# Nanobody mutations against an SCP2 domain-containing protein

Target, SCP2 domain-containing protein: MAVSSPKEFMETVLPGKLLPEKLAGLDLTLQFSITGEKGGEWVLIIKDNKAEIKAGTVENPKITLKMKDEDYLKLVNGELSGQKAFMSGKLKFKGDMNTGIKLQKLGII

Starting nanobody, numbered like the target sequentially along the chain: EVQLVESGGGTVQPGGSLRLSCEVSGTDLIILVMGWDRQAPGKQRELVATIASSGSTNYADSVKGRFAISRDKDKNTVYLEMNNLKPEDTAVYYCDVNTLDITRGELDSSWGQGTQVTVSS

The two are predicted to dock like this:
Amino acid sequence: MAVSSPKEFMETVLPGKLLPEKLAGLDLTLQFSITGEKGGEWVLIIKDNKAEIKAGTVENPKITLKMKDEDYLKLVNGELSGQKAFMSGKLKFKGDMNTGIKLQKLGII
Amino acid sequence: EVQLVESGGGTVQPGGSLRLSCEVSGTDLIILVMGWDRQAPGKQRELVATIASSGSTNYADSVKGRFAISRDKDKNTVYLEMNNLKPEDTAVYYCDVNTLDITRGELDSSWGQGTQVTVSS
């Protein structure tokens, strides 16, 4: 079933994708900044094979992702790839490229 | 590091035109896409236009047919020609780029300090 909002993805779908065995080698704080009417700010913290997602902002996140709500929904619903989004400017991202690929494989972006 | 310097902003009357430019400089970077965002007072920053290294362009619906993005690949300069300007186009316009640092394997999205565009009678 397609996700209808970023909040639904962050709060009900994404936690199920963050299984401890898939988080190995990740130690990061990722700031999501989603604009638009359905947007918001979320922080994903991955440490010690555990993940936490919470609403809000953090200072100096290691990784940042910014997108418009509509584009983010296309991304997480599989209608827009992360690579294509970055190459077209719809995705603003700051972080290590290999980490970005792993996040995409996890379905986070 | 990437340096972006915007210019060309100003005040015009409705129906007027402006041309923004942004010079991008830095070492050992591949510029994958260049673009313009804007932020009106009290509003969120929004994408206005992008141009990929392939030449492909994308525009926000609110500016299609009025704005044209282009780039000078020899100078790493991106331009935004804004025609038939409306009061709702009033905003700070930010040049931005998505880049890859091949040596470090780092992806980055950077933007300048912005240039003010004001459309008022």

In this notebook, structures and binding effects alike are computational inferences, not laboratory observations.

1. The first candidate carried D108V + S109V, neighbours in CDR3 of the binder. D108 packed on target K94 and formed a salt bridge with it. S109 packed on target K92, and both its backbone and its side chain hydrogen-bonded to the backbone of target F93. The pair ranked far worse than the starting design, which stayed the running best. No reliable pose came back, so new contacts could not be read. Valine has neither charge nor hydroxyl, so the salt bridge and the side-chain hydrogen bond were probably lost.

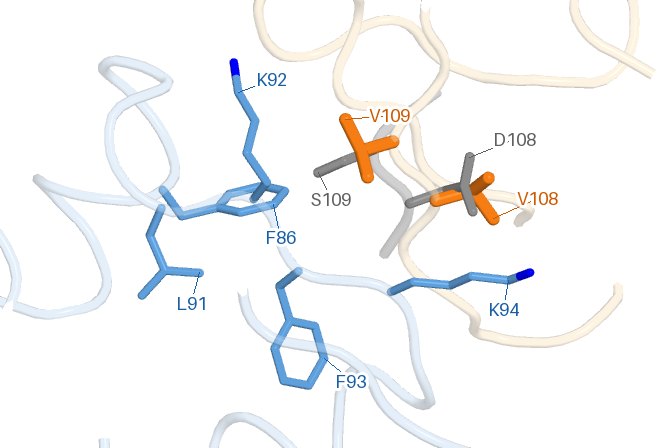
Close-up of D108V + S109V, with the old side chains gray, the new ones orange and target residues F86, L91, K92, F93 and K94 blue. In every panel, a dashed line is a polar contact in that particular model; only those that persist from model to model count as bonds in the text.

2. Next came G105Y + L107H, also in CDR3. Binder G105 shared a backbone-to-backbone hydrogen bond with target M97. L107 packed on target F86, F93 and M97, and its backbone bonded to that of G95. This candidate was expected to hurt binding badly, and the starting design remained the running best. The model was too unsure of the complex to show what replaced those contacts. Histidine is more polar than leucine, a likely poor match for three hydrophobic neighbours.

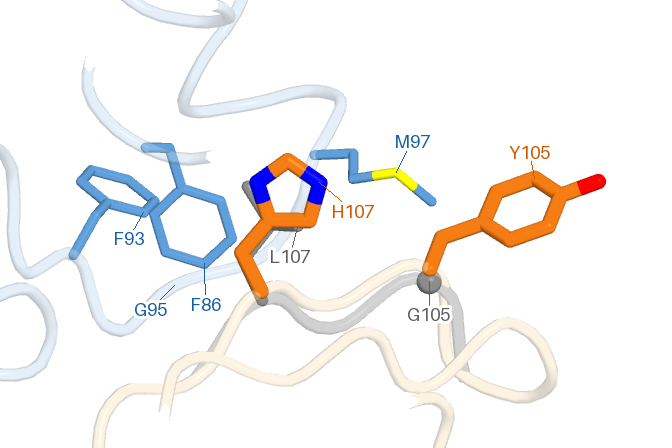
Close-up of G105Y + L107H, with target residues F86, F93, G95 and M97.

3. T50H + D108Q joined a CDR2 mutation to one in CDR3. The T50 side chain hydrogen-bonded to the backbone of target S88 and packed on that residue; D108 held its salt bridge with target K94. Against the starting design, still the running best, the candidate ranked far worse and was dropped. Its placement was not dependable. Glutamine is polar but uncharged, so it could not have kept the salt bridge; the share owed to T50H is unknown.

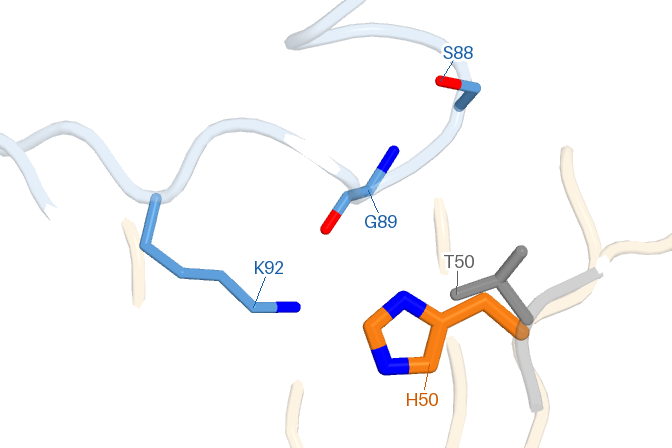
Close-up of T50H, with the variant laid onto the earlier design's pose and target residues S88, G89 and K92.

4. N98W + D108Y put two aromatic residues into CDR3. The N98 side chain hydrogen-bonded to the backbones of target F86 and L91 and packed on F86, while D108 paired with target K94. The candidate ranked far worse, leaving the starting design in place as the running best. With no pose to trust, the cause is an inference: tryptophan is much larger than asparagine and lacks its amide, so the two hydrogen bonds were probably lost.

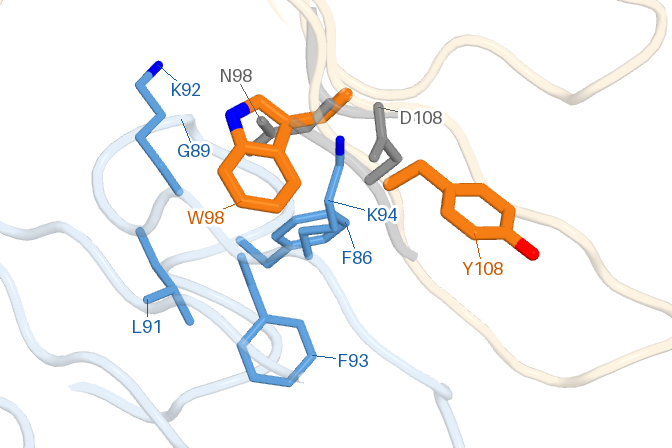
Close-up of N98W + D108Y, with the variant laid onto the earlier design's pose and target residues F86, G89, L91, K92, F93 and K94.

5. L100R + L107F changed two CDR3 leucines. L100 packed on target M97; L107 packed on target F86, F93 and M97, with a backbone bond to G95. The pair ranked worse than the starting design, though not by the largest margin, and was not carried forward. The new contacts could not be resolved. Arginine's positive charge was probably unwelcome beside hydrophobic M97, but phenylalanine's part cannot be separated from it.

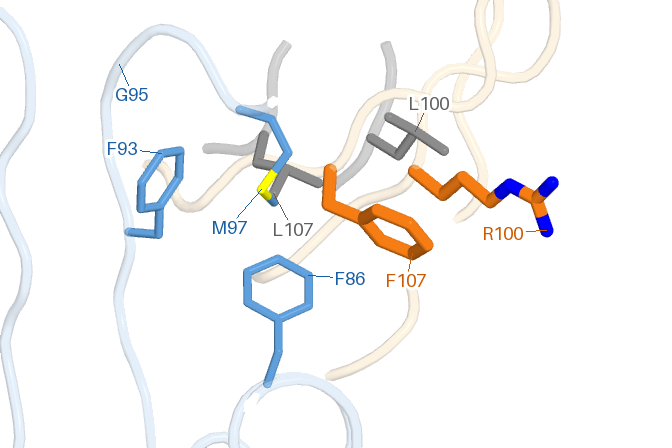
Close-up of L100R + L107F, with target residues F86, F93, G95 and M97.

6. V33D + G105F paired CDR1 with CDR3. V33 packed on target M87, and G105 made its backbone bond to target M97. This candidate was expected to hurt strongly, so the starting design stayed the running best. The modelled complex was again too uncertain to read. A charged aspartate would suit hydrophobic M87 poorly, which may account for part of the drop.

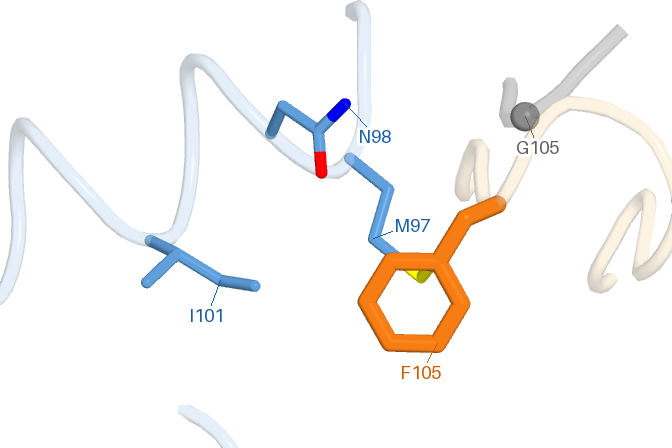
Close-up of G105F, with the variant laid onto the earlier design's pose and target residues M97, N98 and I101.

7. V33I + T50L + N98D touched all three CDRs. V33 packed on target M87, the T50 side chain bonded to the S88 backbone, and the N98 side chain bonded to the backbones of target F86 and L91. The trio ranked far worse, and the starting design was kept. No settled pose was available. V33I is a mild change, while leucine lacks threonine's hydroxyl and aspartate lacks asparagine's amide; lost hydrogen bonds are therefore the likelier cause.

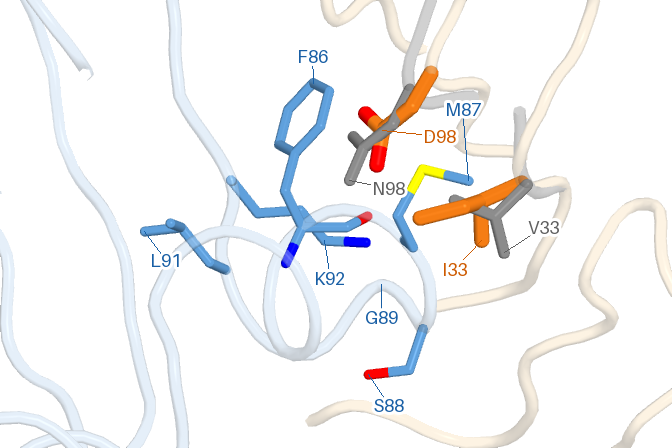
Close-up of V33I + N98D, with the variant laid onto the earlier design's pose and target residues F86, M87, S88, G89, L91 and K92.

8. D96Y + N98I altered CDR3 again. D96 formed a salt bridge with target K92, and N98 reached the backbones of target F86 and L91 through its side chain. Measured against the starting design, still the running best, the candidate ranked far worse. Its contacts could not be assigned with confidence. Tyrosine carries no negative charge for K92, and isoleucine cannot hydrogen-bond through its side chain, so both mutations probably cost a polar contact.

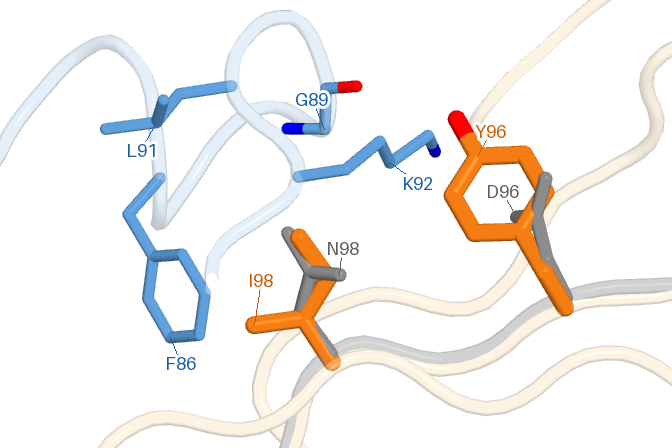
Close-up of D96Y + N98I, with the variant laid onto the earlier design's pose and target residues F86, G89, L91 and K92.

9. L32R + T50I combined CDR1 and CDR2. L32 packed on target F86 and M87; T50 bonded to the S88 backbone through its side chain and packed on S88. The outcome was a large predicted loss, and the starting design stood. The variant had no dependable placement. Arginine's charge fits poorly beside F86 and M87, although the missing threonine hydroxyl may have mattered as much.

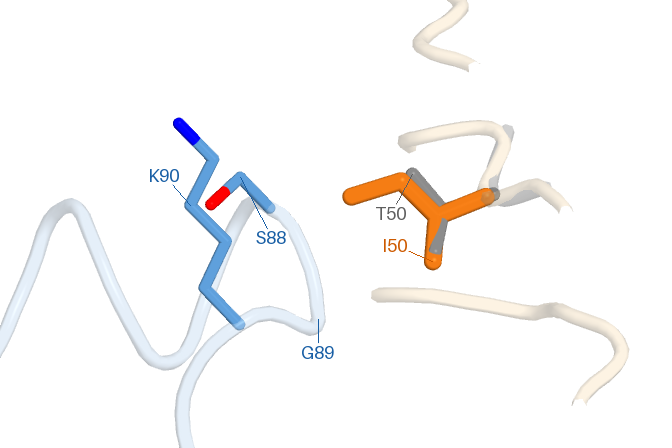
Close-up of T50I, with the variant laid onto the earlier design's pose and target residues S88, G89 and K90.

10. N58R + D108Q + S109Y spanned CDR2 and CDR3. N58 came only marginally near target K90, D108 paired with K94, and S109 packed on K92 and bonded to the F93 backbone. The candidate ranked worse, plainly but not drastically, so the running best was still the starting design. The pose was not reliable. Replacing D108 removed a negative charge opposite K94, a probable cost, but the three effects cannot be divided.

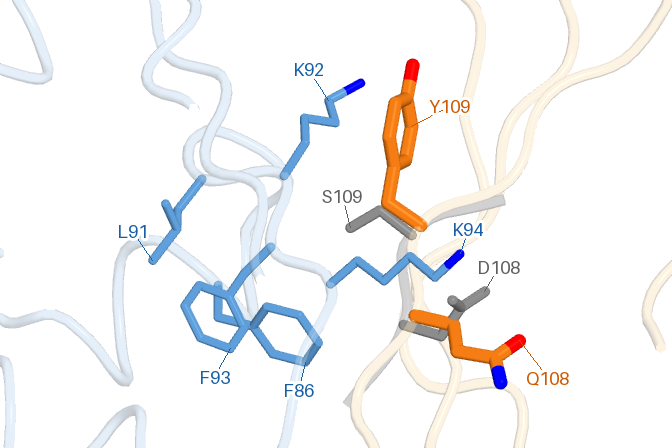
Close-up of D108Q + S109Y, with target residues F86, L91, K92, F93 and K94.

11. A52I + N98E joined CDR2 to CDR3. A52 had only a marginal contact with target M87, whereas the N98 side chain bonded to the backbones of F86 and L91. This pair ranked far worse than the starting design and was set aside. Nothing firm could be said of its new contacts. Glutamate is longer than asparagine and negatively charged, so it probably could not replace the amide.

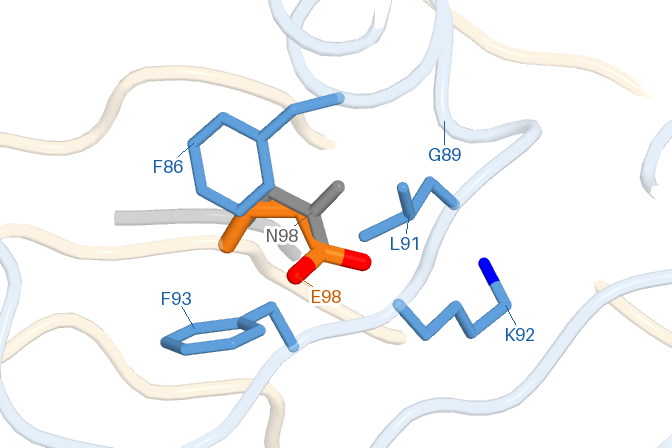
Close-up of N98E, with target residues F86, G89, L91, K92 and F93.

12. L32F + L100W brought aromatic side chains into CDR1 and CDR3. L32 packed on target F86 and M87, and L100 on target M97. The candidate ranked better than the starting design and became the running best. F32 and W100 kept the same target partners. E106 of the binder now packed on target D96, while T50 lost its hydrogen bond to S88. The larger aromatic surfaces may suit these hydrophobic neighbours, but the pair does not show which mutation helped.

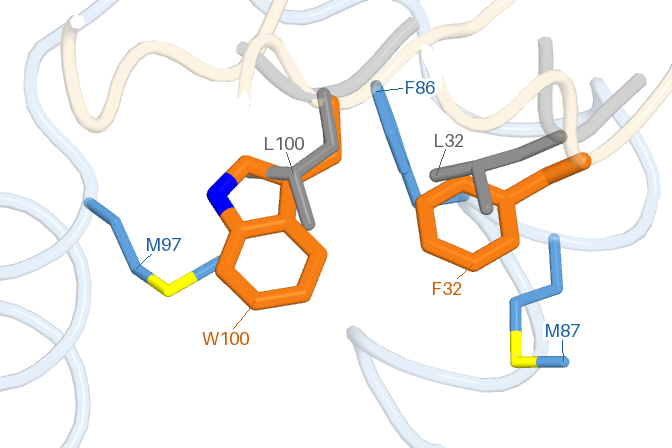
Close-up of L32F + L100W, with target residues F86, M87 and M97.

13. W100L + D101Y started from that new running best, with F32 retained. W100 packed on target M97; D101, also in CDR3, had no steady target contact. The candidate ranked far better and took over as the running best. L100 still packed on M97, and Y101 also lacked a steady target contact. Binder E106 lost its hydrogen bond to the D96 backbone and its packing there. These contacts do not explain the size of the gain, nor which mutation produced it.

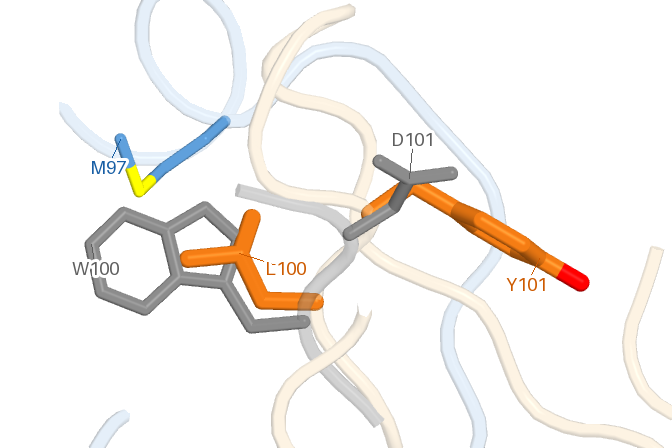
Close-up of W100L + D101Y, with target residue M97.

14. S54D + G105K was built on the design with F32, L100 and Y101. S54, in CDR2, had no steady target contact, and G105 shared its backbone bond with target M97. The candidate ranked far worse, so both mutations were discarded. No trustworthy pose emerged, and the earlier contacts give no clear reason for so large a drop.

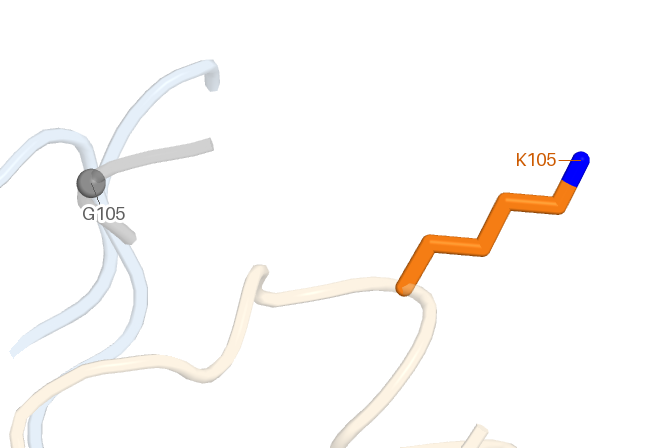
Close-up of G105K, with the variant laid onto the earlier design's pose and no target residue close enough to be drawn.

15. D28G + T99V + G105K used the same running best, with S54 intact. D28 in CDR1 had no steady target contact, T99 in CDR3 only grazed target F86, and G105 had its backbone bond to M97. This candidate ranked better and became the running best. K105 kept the backbone bond and now also packed on M97; G28 and V99 changed nothing notable. The hydrocarbon part of lysine may have supplied that packing, but the credit belongs to the trio.

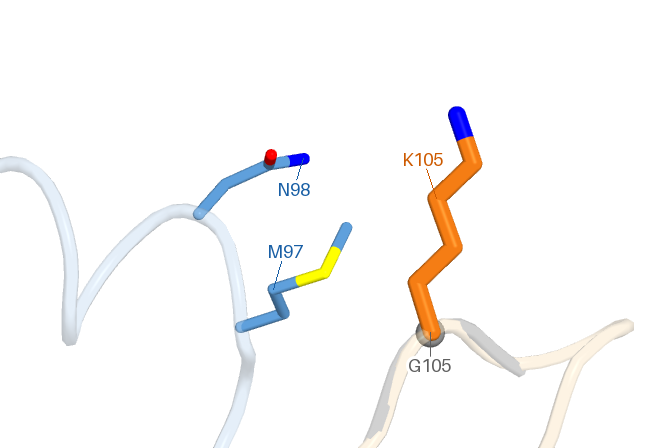
Close-up of G105K, with target residues M97 and N98.

16. D96E + N98W + K105Y changed three CDR3 positions in the updated running best. D96 had its salt bridge with target K92, N98 its side-chain bonds to the backbones of F86 and L91, and K105 its backbone bond and packing on M97. The trio was expected to hurt severely and was rejected. The model could not settle its contacts. Since glutamate keeps the negative charge, the loss of N98's amide is the easier suspect.

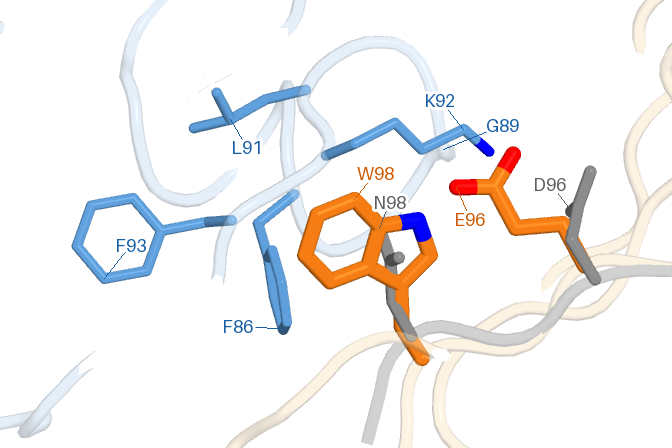
Close-up of D96E + N98W, with the variant laid onto the earlier design's pose and target residues F86, G89, L91, K92 and F93.

17. D108F + S109T was also tested on the design with K105. D108 formed a salt bridge with target K94. S109 packed on K92, bonded to the F93 backbone through both backbone and side chain, and made a further backbone bond to K94. The candidate ranked worse and was not kept. F108 packed on K94 without the salt bridge; T109 retained its K92 and F93 contacts but not the bond to K94. Binder D37 gained a salt bridge with K92 and W111 packed on K92, while K105 lost its packing on M97. Losing the charge pair at K94 may have outweighed the gains.

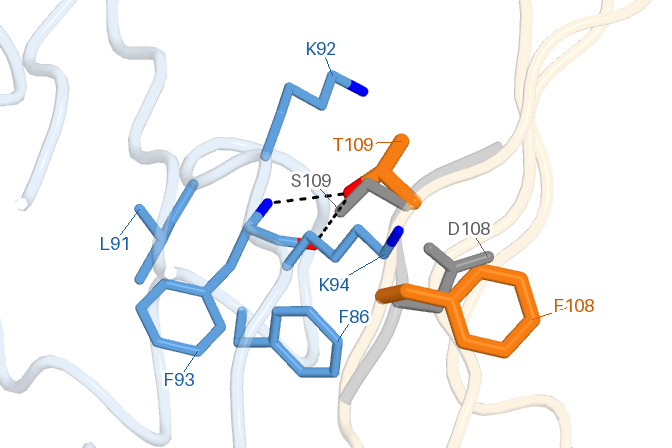
Close-up of D108F + S109T, with target residues F86, L91, K92, F93 and K94.

The overall best was the candidate from trial 15, which ranked far better than the starting design. It differs by D28G, L32F, T99V, D101Y and G105K.

Final nanobody: EVQLVESGGGTVQPGGSLRLSCEVSGTGLIIFVMGWDRQAPGKQRELVATIASSGSTNYADSVKGRFAISRDKDKNTVYLEMNNLKPEDTAVYYCDVNVLYITRKELDSSWGQGTQVTVSS

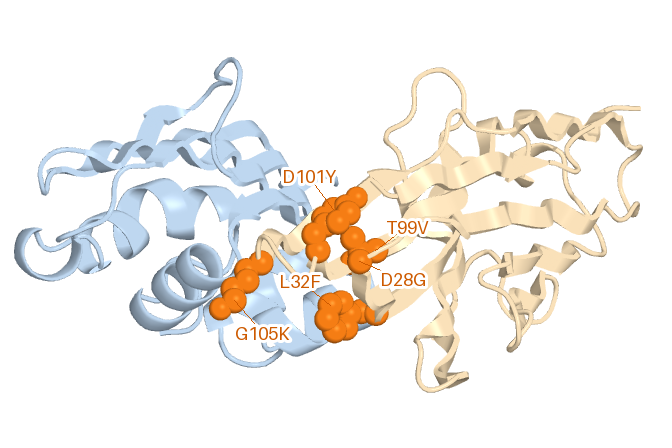
The whole final complex, with the target pale blue, the binder pale orange and the side chains that differ from the start shown as orange spheres.

What the predictions favor for this target is a hydrophobic core with matched polar contacts around it. Binder positions 32, 33, 100 and 107 meet target F86, M87, F93 and M97. Hydrophobic side chains look suitable there: phenylalanine at 32, valine at 33, and leucine at 100 and 107. Candidates with a charge at 32, 33 or 100, or histidine at 107, all ranked lower, though always with a second mutation. Tryptophan at 100 appeared in one improved pair, yet a return to leucine accompanied a larger gain.

Asparagine at 98 has the most consistent support. Tryptophan, aspartate, isoleucine and glutamate all appeared in candidates that ranked far worse, which fits a need for its neutral amide near the backbones of F86 and L91. Threonine at 50 is also favored, more cautiously: histidine, leucine and isoleucine came with large losses, but one improved candidate lacked its hydrogen bond.

The target's lysines call for negative charge: aspartate at 96 for K92 and at 108 for K94. Valine, glutamine, tyrosine and phenylalanine at 108 all came with lower rankings. Serine at 109 is best kept, since valine, tyrosine and threonine never appeared in an improved candidate. At 105, lysine can work, but it failed alongside S54D, while tyrosine and phenylalanine appeared only in losing combinations.

The advice, then, is to keep the hydrophobic core uncharged, preserve N98 and the two aspartates, and treat the gains linked to positions 28, 99 and 101 as real only in the predictions, and unexplained by their contacts.